The starting design is a 63-residue helical minibinder that lays its first and third helices against a bacterial ABM domain-containing protein.

Target sequence: MFGRVGIIKHTGDTDEILKILRSKEDLFQSADGLISVTYIKISDSEFLGLSQWETKQDMENAASLVQEIMSNFMDKIAEPPMFKEGEIGYQFKK

Starting binder sequence: SYLTANLYAFYLVVQAAKKAKREGDLEELKRKIKEINEEYDEYLTEEQKKLFVKTAIKVVKKN

A model of the two together, with the target as the first chain:
Amino acid sequence: MFGRVGIIKHTGDTDEILKILRSKEDLFQSADGLISVTYIKISDSEFLGLSQWETKQDMENAASLVQEIMSNFMDKIAEPPMFKEGEIGYQFKK
Amino acid sequence: SYLTANLYAFYLVVQAAKKAKREGDLEELKRKIKEINEEYDEYLTEEQKKLFVKTAIKVVKKN
């Protein structure tokens, strides 16, 4: 399993951006190998996205889909997003 | 990674569009998009380049 985290600082409203992201569920459903997407509101001007994929290749194959999702708020981004990615070393679900 | 480079190029296009809107300089925007497409060519498909242009136009026209 492979994971990607992005931290987005923006000049918009986090609640409005998350509303837009919730409206894109059909796009997430269409992504082969996507396991989950989680968004965390850090503040009114900052949020974190975490995605989990079956493989790194599945994530990279989804680049156009990720670009389309980001196009809904890219104009509001205040500084270059911080992106990190790697193999998922541990996950626990209760 | 491929996705990180792809998304960074997209960020640069949007920043160029914002600047072009503030300064009223659409020729510089066209030049900058061409420059970004050339620099990041190995990370971009033609479809993704079209989205760059569509998004840049949307940014310039936004109130």

Along the binder's first helix, Leu3, Leu7, Phe10 and Tyr11 cover a largely nonpolar target surface that includes Val66, Met70, Met74, Pro81 and Phe83. From the third helix, Gln48, Leu51 and Phe52 gather around the target's Gln67. All structures and effects described here are computed predictions, so real binding may differ. Each round makes one or more swaps in the working design, the best binder up to that point.

## Round 1

Asn6Tyr + Tyr11Leu + Thr55Asp changes two residues that only graze the target, along with Tyr11, which rests on target Met74 and the loop from Ile77 to Pro81. Predicted binding is reduced, and the starting design stays. The variant has no reliable placement on the target, so its contacts cannot explain the loss.

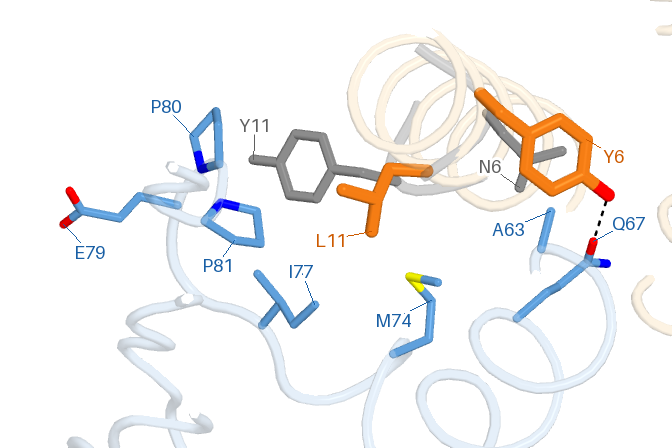
Tyr11Leu and Asn6Tyr near target Ala63, Gln67, Met74 and Pro81, with old side chains gray, new ones orange and target residues blue. These views use one predicted model apiece and draw its polar contacts as dashes; a bond that most other predictions lack is treated as absent in the text.

## Round 2

Tyr11Trp + Asn37Phe enlarges the ring lying against that target loop and replaces a second-helix residue with no lasting target contact. The pair is predicted to boost binding and enters the working design. Trp11 keeps the tyrosine's partners and adds a hydrogen bond to the backbone of target Ile77, while Phe37 stays off the interface. Tryptophan, with its broad ring and NH donor, is the likelier contributor, though neither swap is tested alone.

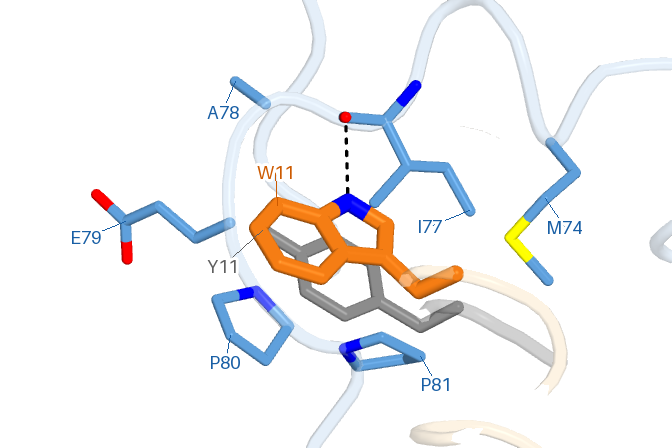
Tyr11Trp beside target Met74 and the loop from Ile77 to Pro81.

## Round 3

Phe10Ala removes a ring that lies across Gln67, Ser71 and Met74 on the target's helix. This is predicted to diminish binding, so Phe10 stays. Alanine only brushes Met74. Binder Leu3 and Leu7 pick up contacts, but these apparently cannot make up for the surface that a lone methyl group leaves uncovered.

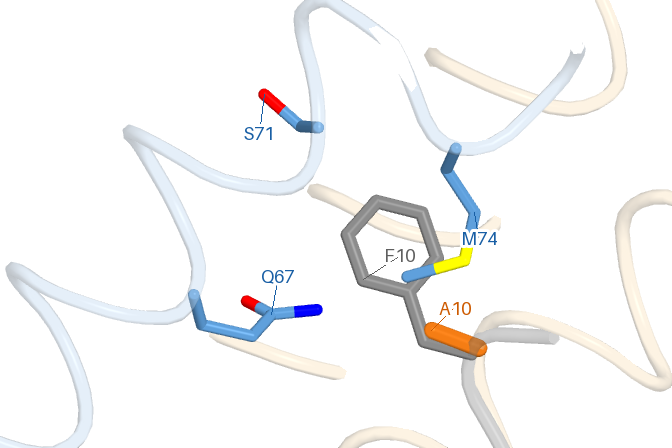
Phe10Ala with target Gln67, Ser71 and Met74.

## Round 4

Thr55His puts a ring on the third helix, where threonine just reaches target Ser71. Predicted binding is reduced, and the swap is dropped. His55 sits more fully against Ser71, but binder Gln48 loses a hydrogen bond to target Gln67. Extra bulk here may shift the helix, costing more than the new contact provides.

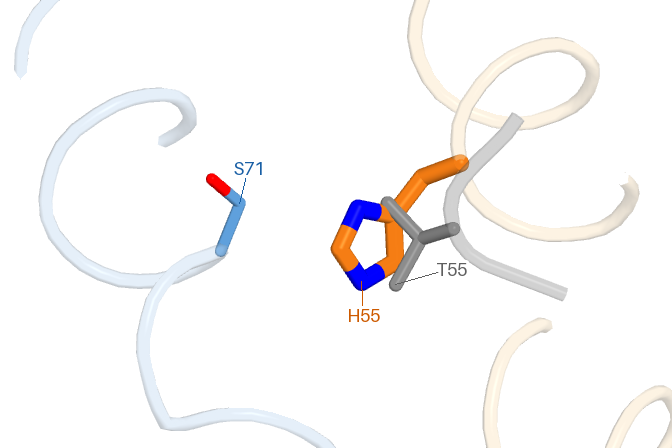
Thr55His next to target Ser71.

## Round 5

Trp11Ile + Thr55Gln replaces the ring spanning the target loop and the threonine near target Ser71. The combination is predicted to diminish binding and is set aside. Ile11 still meets target Met74, Ile77 and Pro81, but loses Glu79, Pro80 and the backbone hydrogen bond, while Gln55 only skims Ser71. Isoleucine's shorter reach and lack of a side-chain donor probably contribute.

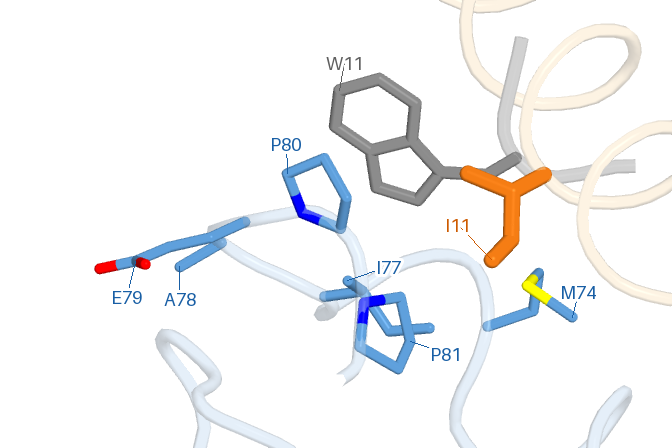
Trp11Ile against target Met74 and residues Ile77 to Pro81.

## Round 6

Tyr2Asn + Asn63Lys alters both ends of the binder. Tyr2 lightly touches target Ala63, and binder Asn63 has no steady partner on the target. Predicted binding is improved, and both swaps carry forward. Asn2 merely grazes target Glu60 and Lys63 stays clear, so the contacts offer no evident explanation.

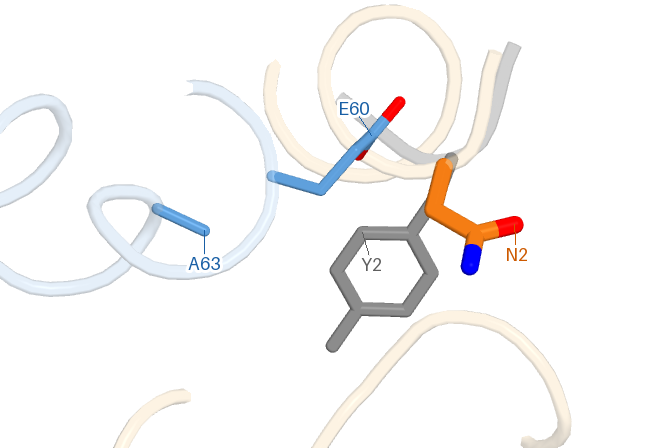
Tyr2Asn near target Glu60 and Ala63.

## Round 7

Val59Ile adds one carbon to a third-helix residue in marginal contact with target Asp75. Predicted binding is reduced, leaving valine in place. Ile59 presses against Asp75, while binder Phe10 loses touch with target Gln67. Crowding a charged carboxylate with hydrocarbon may be a poor trade for that contact.

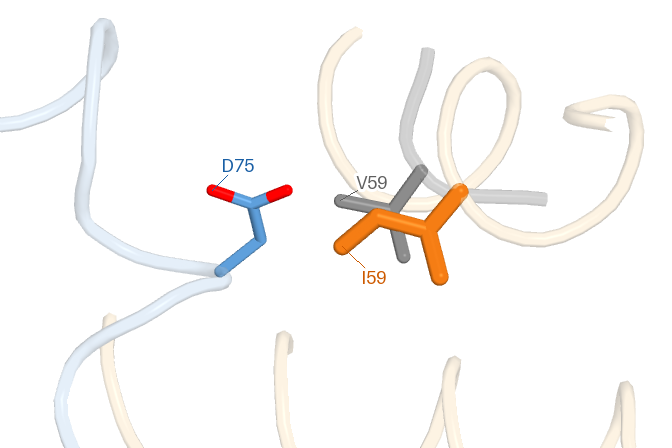
Val59Ile beside target Asp75.

## Round 8

Asn6Leu replaces a first-helix residue that, in the working design, leans on target Gln67 and hydrogen-bonds to it. The swap is predicted to boost binding and is kept. Leu6 gives up the bond but covers both Ala63 and Gln67, and binder Gln48 gains a backbone hydrogen bond to Gln67. A nonpolar side chain of similar size plausibly suits alanine's methyl group and glutamine's carbon stem, and is easier to strip of water.

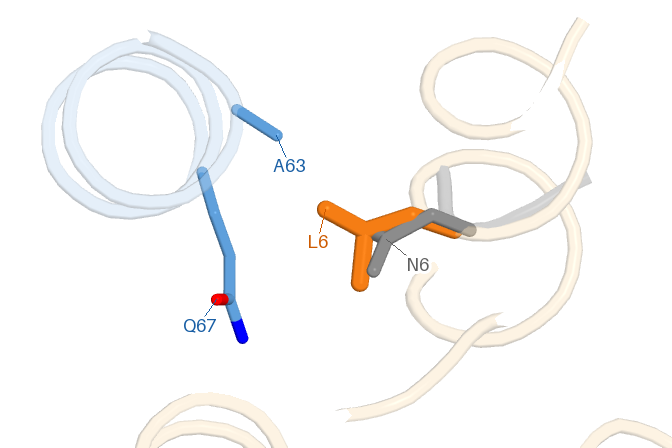
Asn6Leu with target Ala63 and Gln67.

## Round 9

Leu7Tyr + Tyr8Phe + Phe52Arg changes three interface residues. Leu7 nestles against target Val66, Met70 and Phe83, Tyr8 meets target Pro80, and Phe52 meets target Gln67. Predicted binding is sharply reduced, and none is kept. Tyr7 leaves Val66 and reaches target Met74 and Pro81, Phe8 holds Pro80, and Arg52 hydrogen-bonds to Gln67. Binder Leu3, Thr4 and Leu6 all lose contacts, suggesting that the larger Tyr7 may displace the first helix.

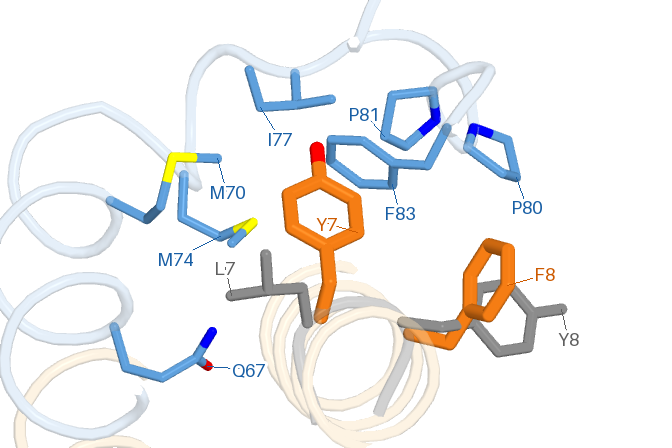
Leu7Tyr and Tyr8Phe among target Met70, Met74, Pro80, Pro81 and Phe83.

## Round 10

Ser1His + Thr4Ser + Gln48Phe replaces residues that hydrogen-bond to target Glu85, Arg4 and Ser64, respectively. The set is predicted to diminish binding and is discarded. All of those bonds disappear. His1 grazes target Glu60, Ser4 bonds to the backbone of target Phe83, and Phe48 lies on target Ala63, Ser64 and Gln67. The new packing seems not to repay the lost polar pairings.

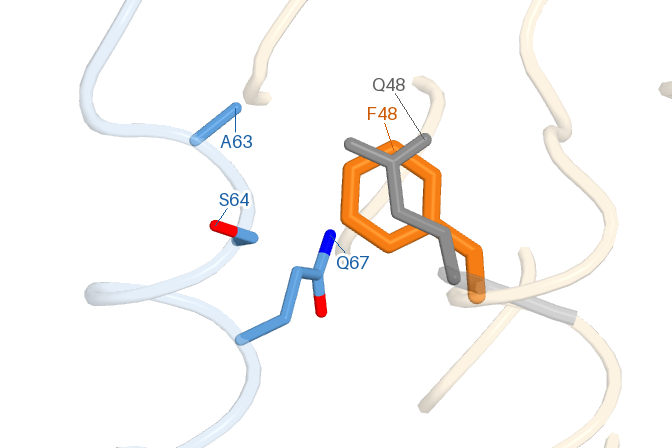
Gln48Phe over target Ala63, Ser64 and Gln67.

## Round 11

Leu6Phe + Leu7Ile + Phe10Leu reshapes the binder face that covers the target helix from Ala63 to Met74. Predicted binding falls steeply, so the working design stands. Phe6 and Ile7 retain their predecessors' partners, but Leu10 misses target Ser71, and binder Gln48 loses its hydrogen bonds to target Ser64 and Gln67. Since the face remains nonpolar, shape is the likely problem.

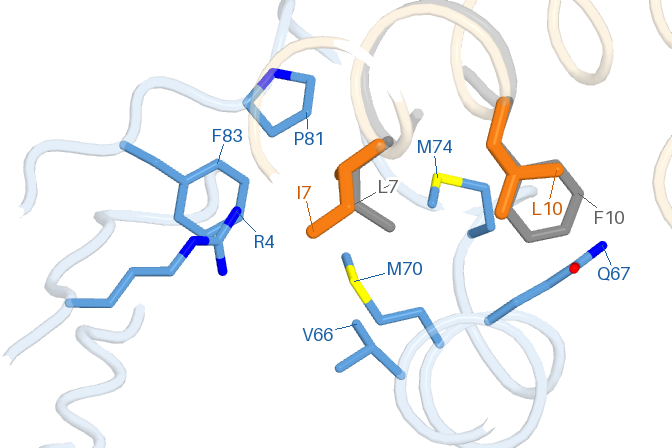
Leu7Ile and Phe10Leu facing target Val66, Gln67, Met70, Met74 and Phe83.

## Round 12

Gln15Phe places a ring at the edge of the interface, where glutamine brushes target Ile77. This is predicted to diminish binding, and Gln15 remains. Phe15 finds no lasting target contact, so it probably just exposes a greasy group to water.

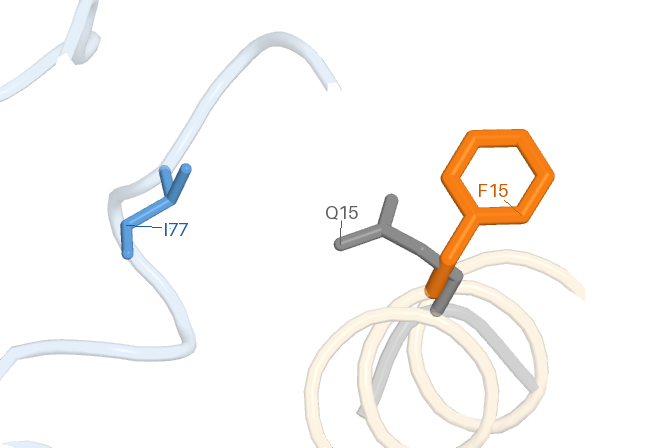
Gln15Phe near target Ile77.

## Round 13

Leu51Ile moves the branch point of a third-helix side chain that spans target Gln67, Glu68 and Ser71. Predicted binding is reduced, and leucine is retained. Ile51 contacts only Gln67. Branching closer to the backbone likely keeps the same atoms from spreading as far along the target helix.

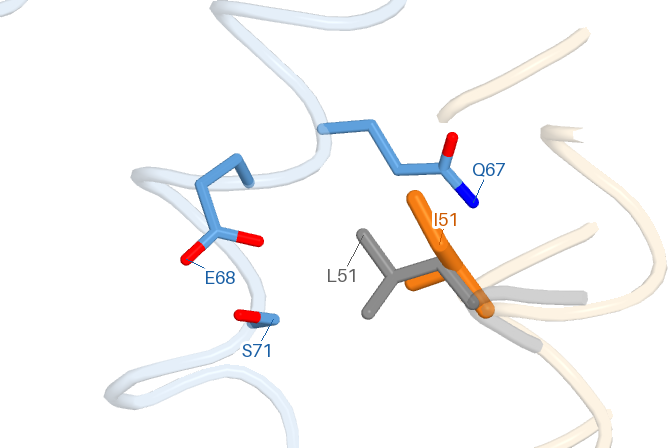
Leu51Ile with target Gln67, Glu68 and Ser71.

## Round 14

Leu6Met + Val14Met + Phe52Lys brings in long, flexible side chains. Leu6 touches target Ala63 and Gln67, Val14 touches target Met74 and Asp75, and Phe52 rests on Gln67. Together the swaps are predicted to boost binding, and all carry forward. Both methionines keep the existing partners, Lys52 adds a hydrogen bond to Gln67, and binder Leu7 now reaches Gln67 and Met74. Flexibility may allow a closer fit, although no single swap can take the credit.

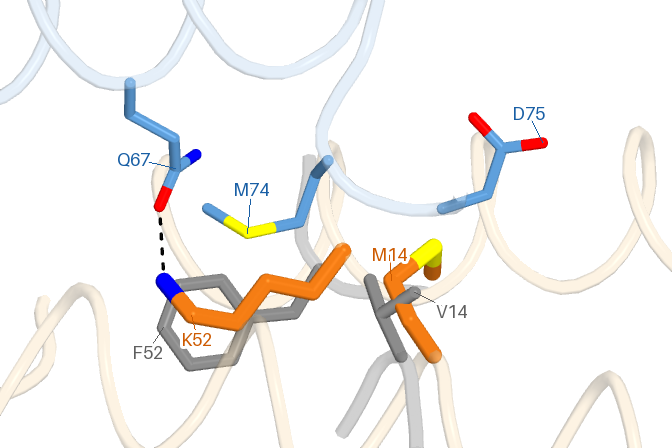
Val14Met and Phe52Lys beside target Gln67, Met74 and Asp75.

## Round 15

Leu7Trp + Lys18Gly enlarges the leucine seated among target Gln67, Met70, Met74 and Phe83, and removes a side chain that hydrogen-bonds to the backbone of target Asp75. Predicted binding is greatly reduced, and the pair is dropped. Trp7 trades Met74 for target Val66, binder Leu3 loses contacts, and Gly18 no longer holds the target. Crowding, the missing bond and glycine's tendency to loosen helices could each contribute.

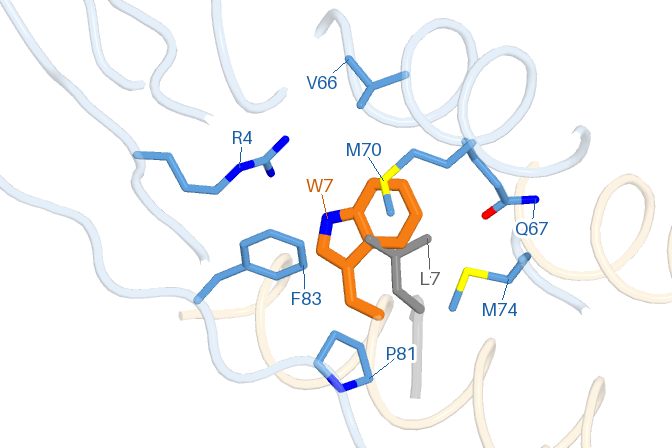
Leu7Trp among target Val66, Gln67, Met70, Met74 and Phe83.

## Round 16

Leu7Trp + Met14Leu keeps Lys18 and pairs the tryptophan with a swap of the methionine on target Met74 and Asp75. This too is predicted to diminish binding sharply and is not kept. Leu14 holds the same partners, while Trp7 contacts target Met74 and Pro81 and binder Trp11 loses both. The two rings appear to compete for space, adding to the suspicion that tryptophan is too large for position 7.

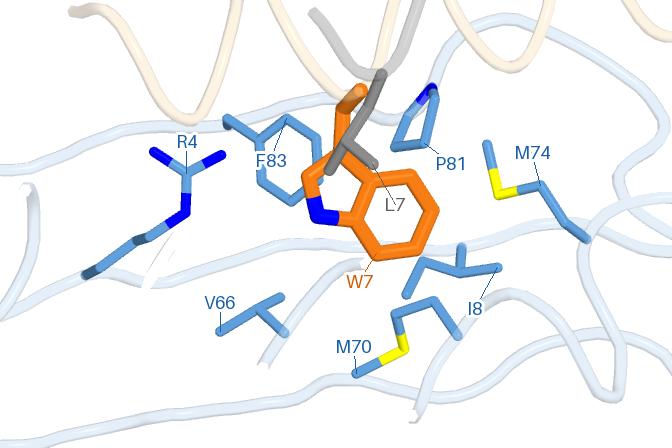
Leu7Trp with target Met70, Met74, Pro81 and Phe83.

## Round 17

Met6Leu + Leu7Met + Thr55Tyr changes the methionine on target Ala63 and Gln67, the central leucine, and the threonine grazing target Ser71. Predicted binding is much reduced, so the working design stays. Leu6 keeps only Ala63, Met7 exchanges target Met74 for Val66, and Tyr55 lies on Ser71 and hydrogen-bonds to it. A changed shape at position 7, added bulk at 55 and the lost contact at 6 are all possible causes.

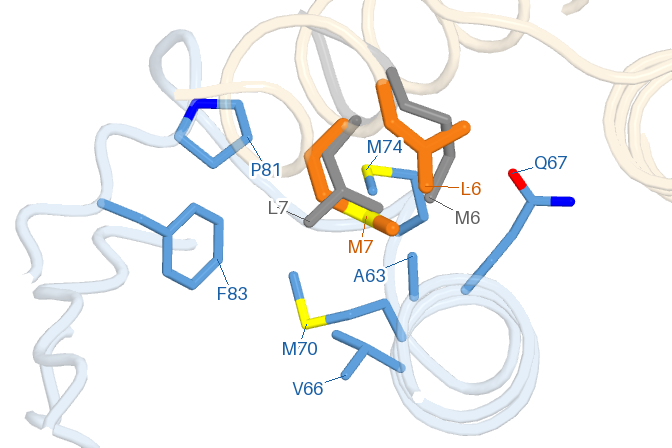
Leu7Met and Met6Leu facing target Ala63, Val66, Gln67, Met70 and Phe83.

## Round 18

Thr4Asp + Leu26Ile + Lys52Ile replaces a threonine resting on target Met82, a second-helix leucine away from the interface, and the lysine bonded to target Gln67. Predicted binding is essentially unchanged, and the swaps are not adopted. Asp4 forms a salt bridge with target Arg4 but sits near the target's negatively charged Glu85, while Ile52 hardly reaches Gln67. The gains and losses may cancel.

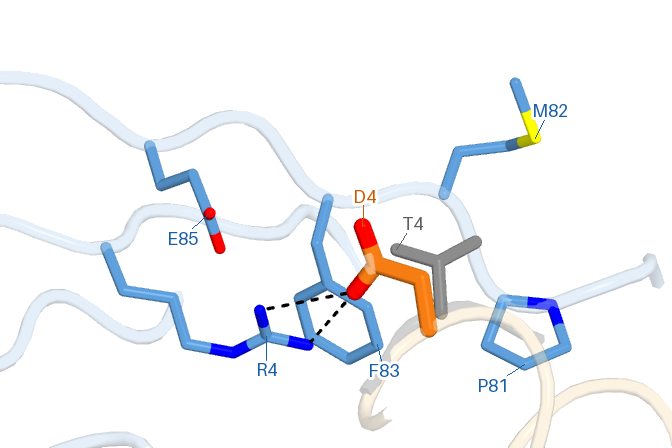
Thr4Asp near target Arg4, Met82, Phe83 and Glu85.

## The resulting design

The best design is the one from round 14, with predicted binding greatly improved over the start. It carries Tyr2Asn + Asn6Met + Tyr11Trp + Val14Met + Asn37Phe + Phe52Lys + Asn63Lys.

Final binder sequence: SNLTAMLYAFWLVMQAAKKAKREGDLEELKRKIKEIFEEYDEYLTEEQKKLKVKTAIKVVKKK

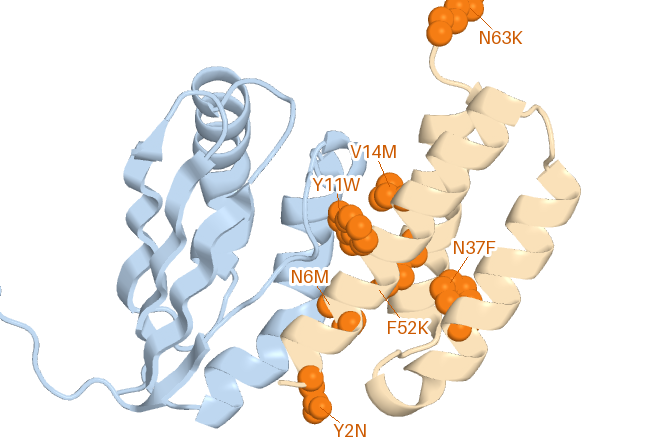
The final complex, with the target pale blue, the binder pale orange and side chains that differ from the start as orange spheres.

Against this target, the predictions favor a first helix with a closely shaped nonpolar face: leucine or methionine at position 6, leucine at 7, phenylalanine at 10 across the target helix, and tryptophan at 11 to cover the target loop and bond to its backbone. Binder Met14 and Lys18 extend this face to target Asp75. Every large predicted loss includes a replacement of Leu7, although always alongside other swaps.

On the third helix, the predictions favor surrounding target Gln67 with a hydrogen-bonding glutamine at 48, leucine at 51 and, less certainly, lysine at 52. They argue against shrinking the rings at 10 and 11, adding bulk at 55 or 59, and placing a nonpolar ring at 15, where it finds nothing to cover.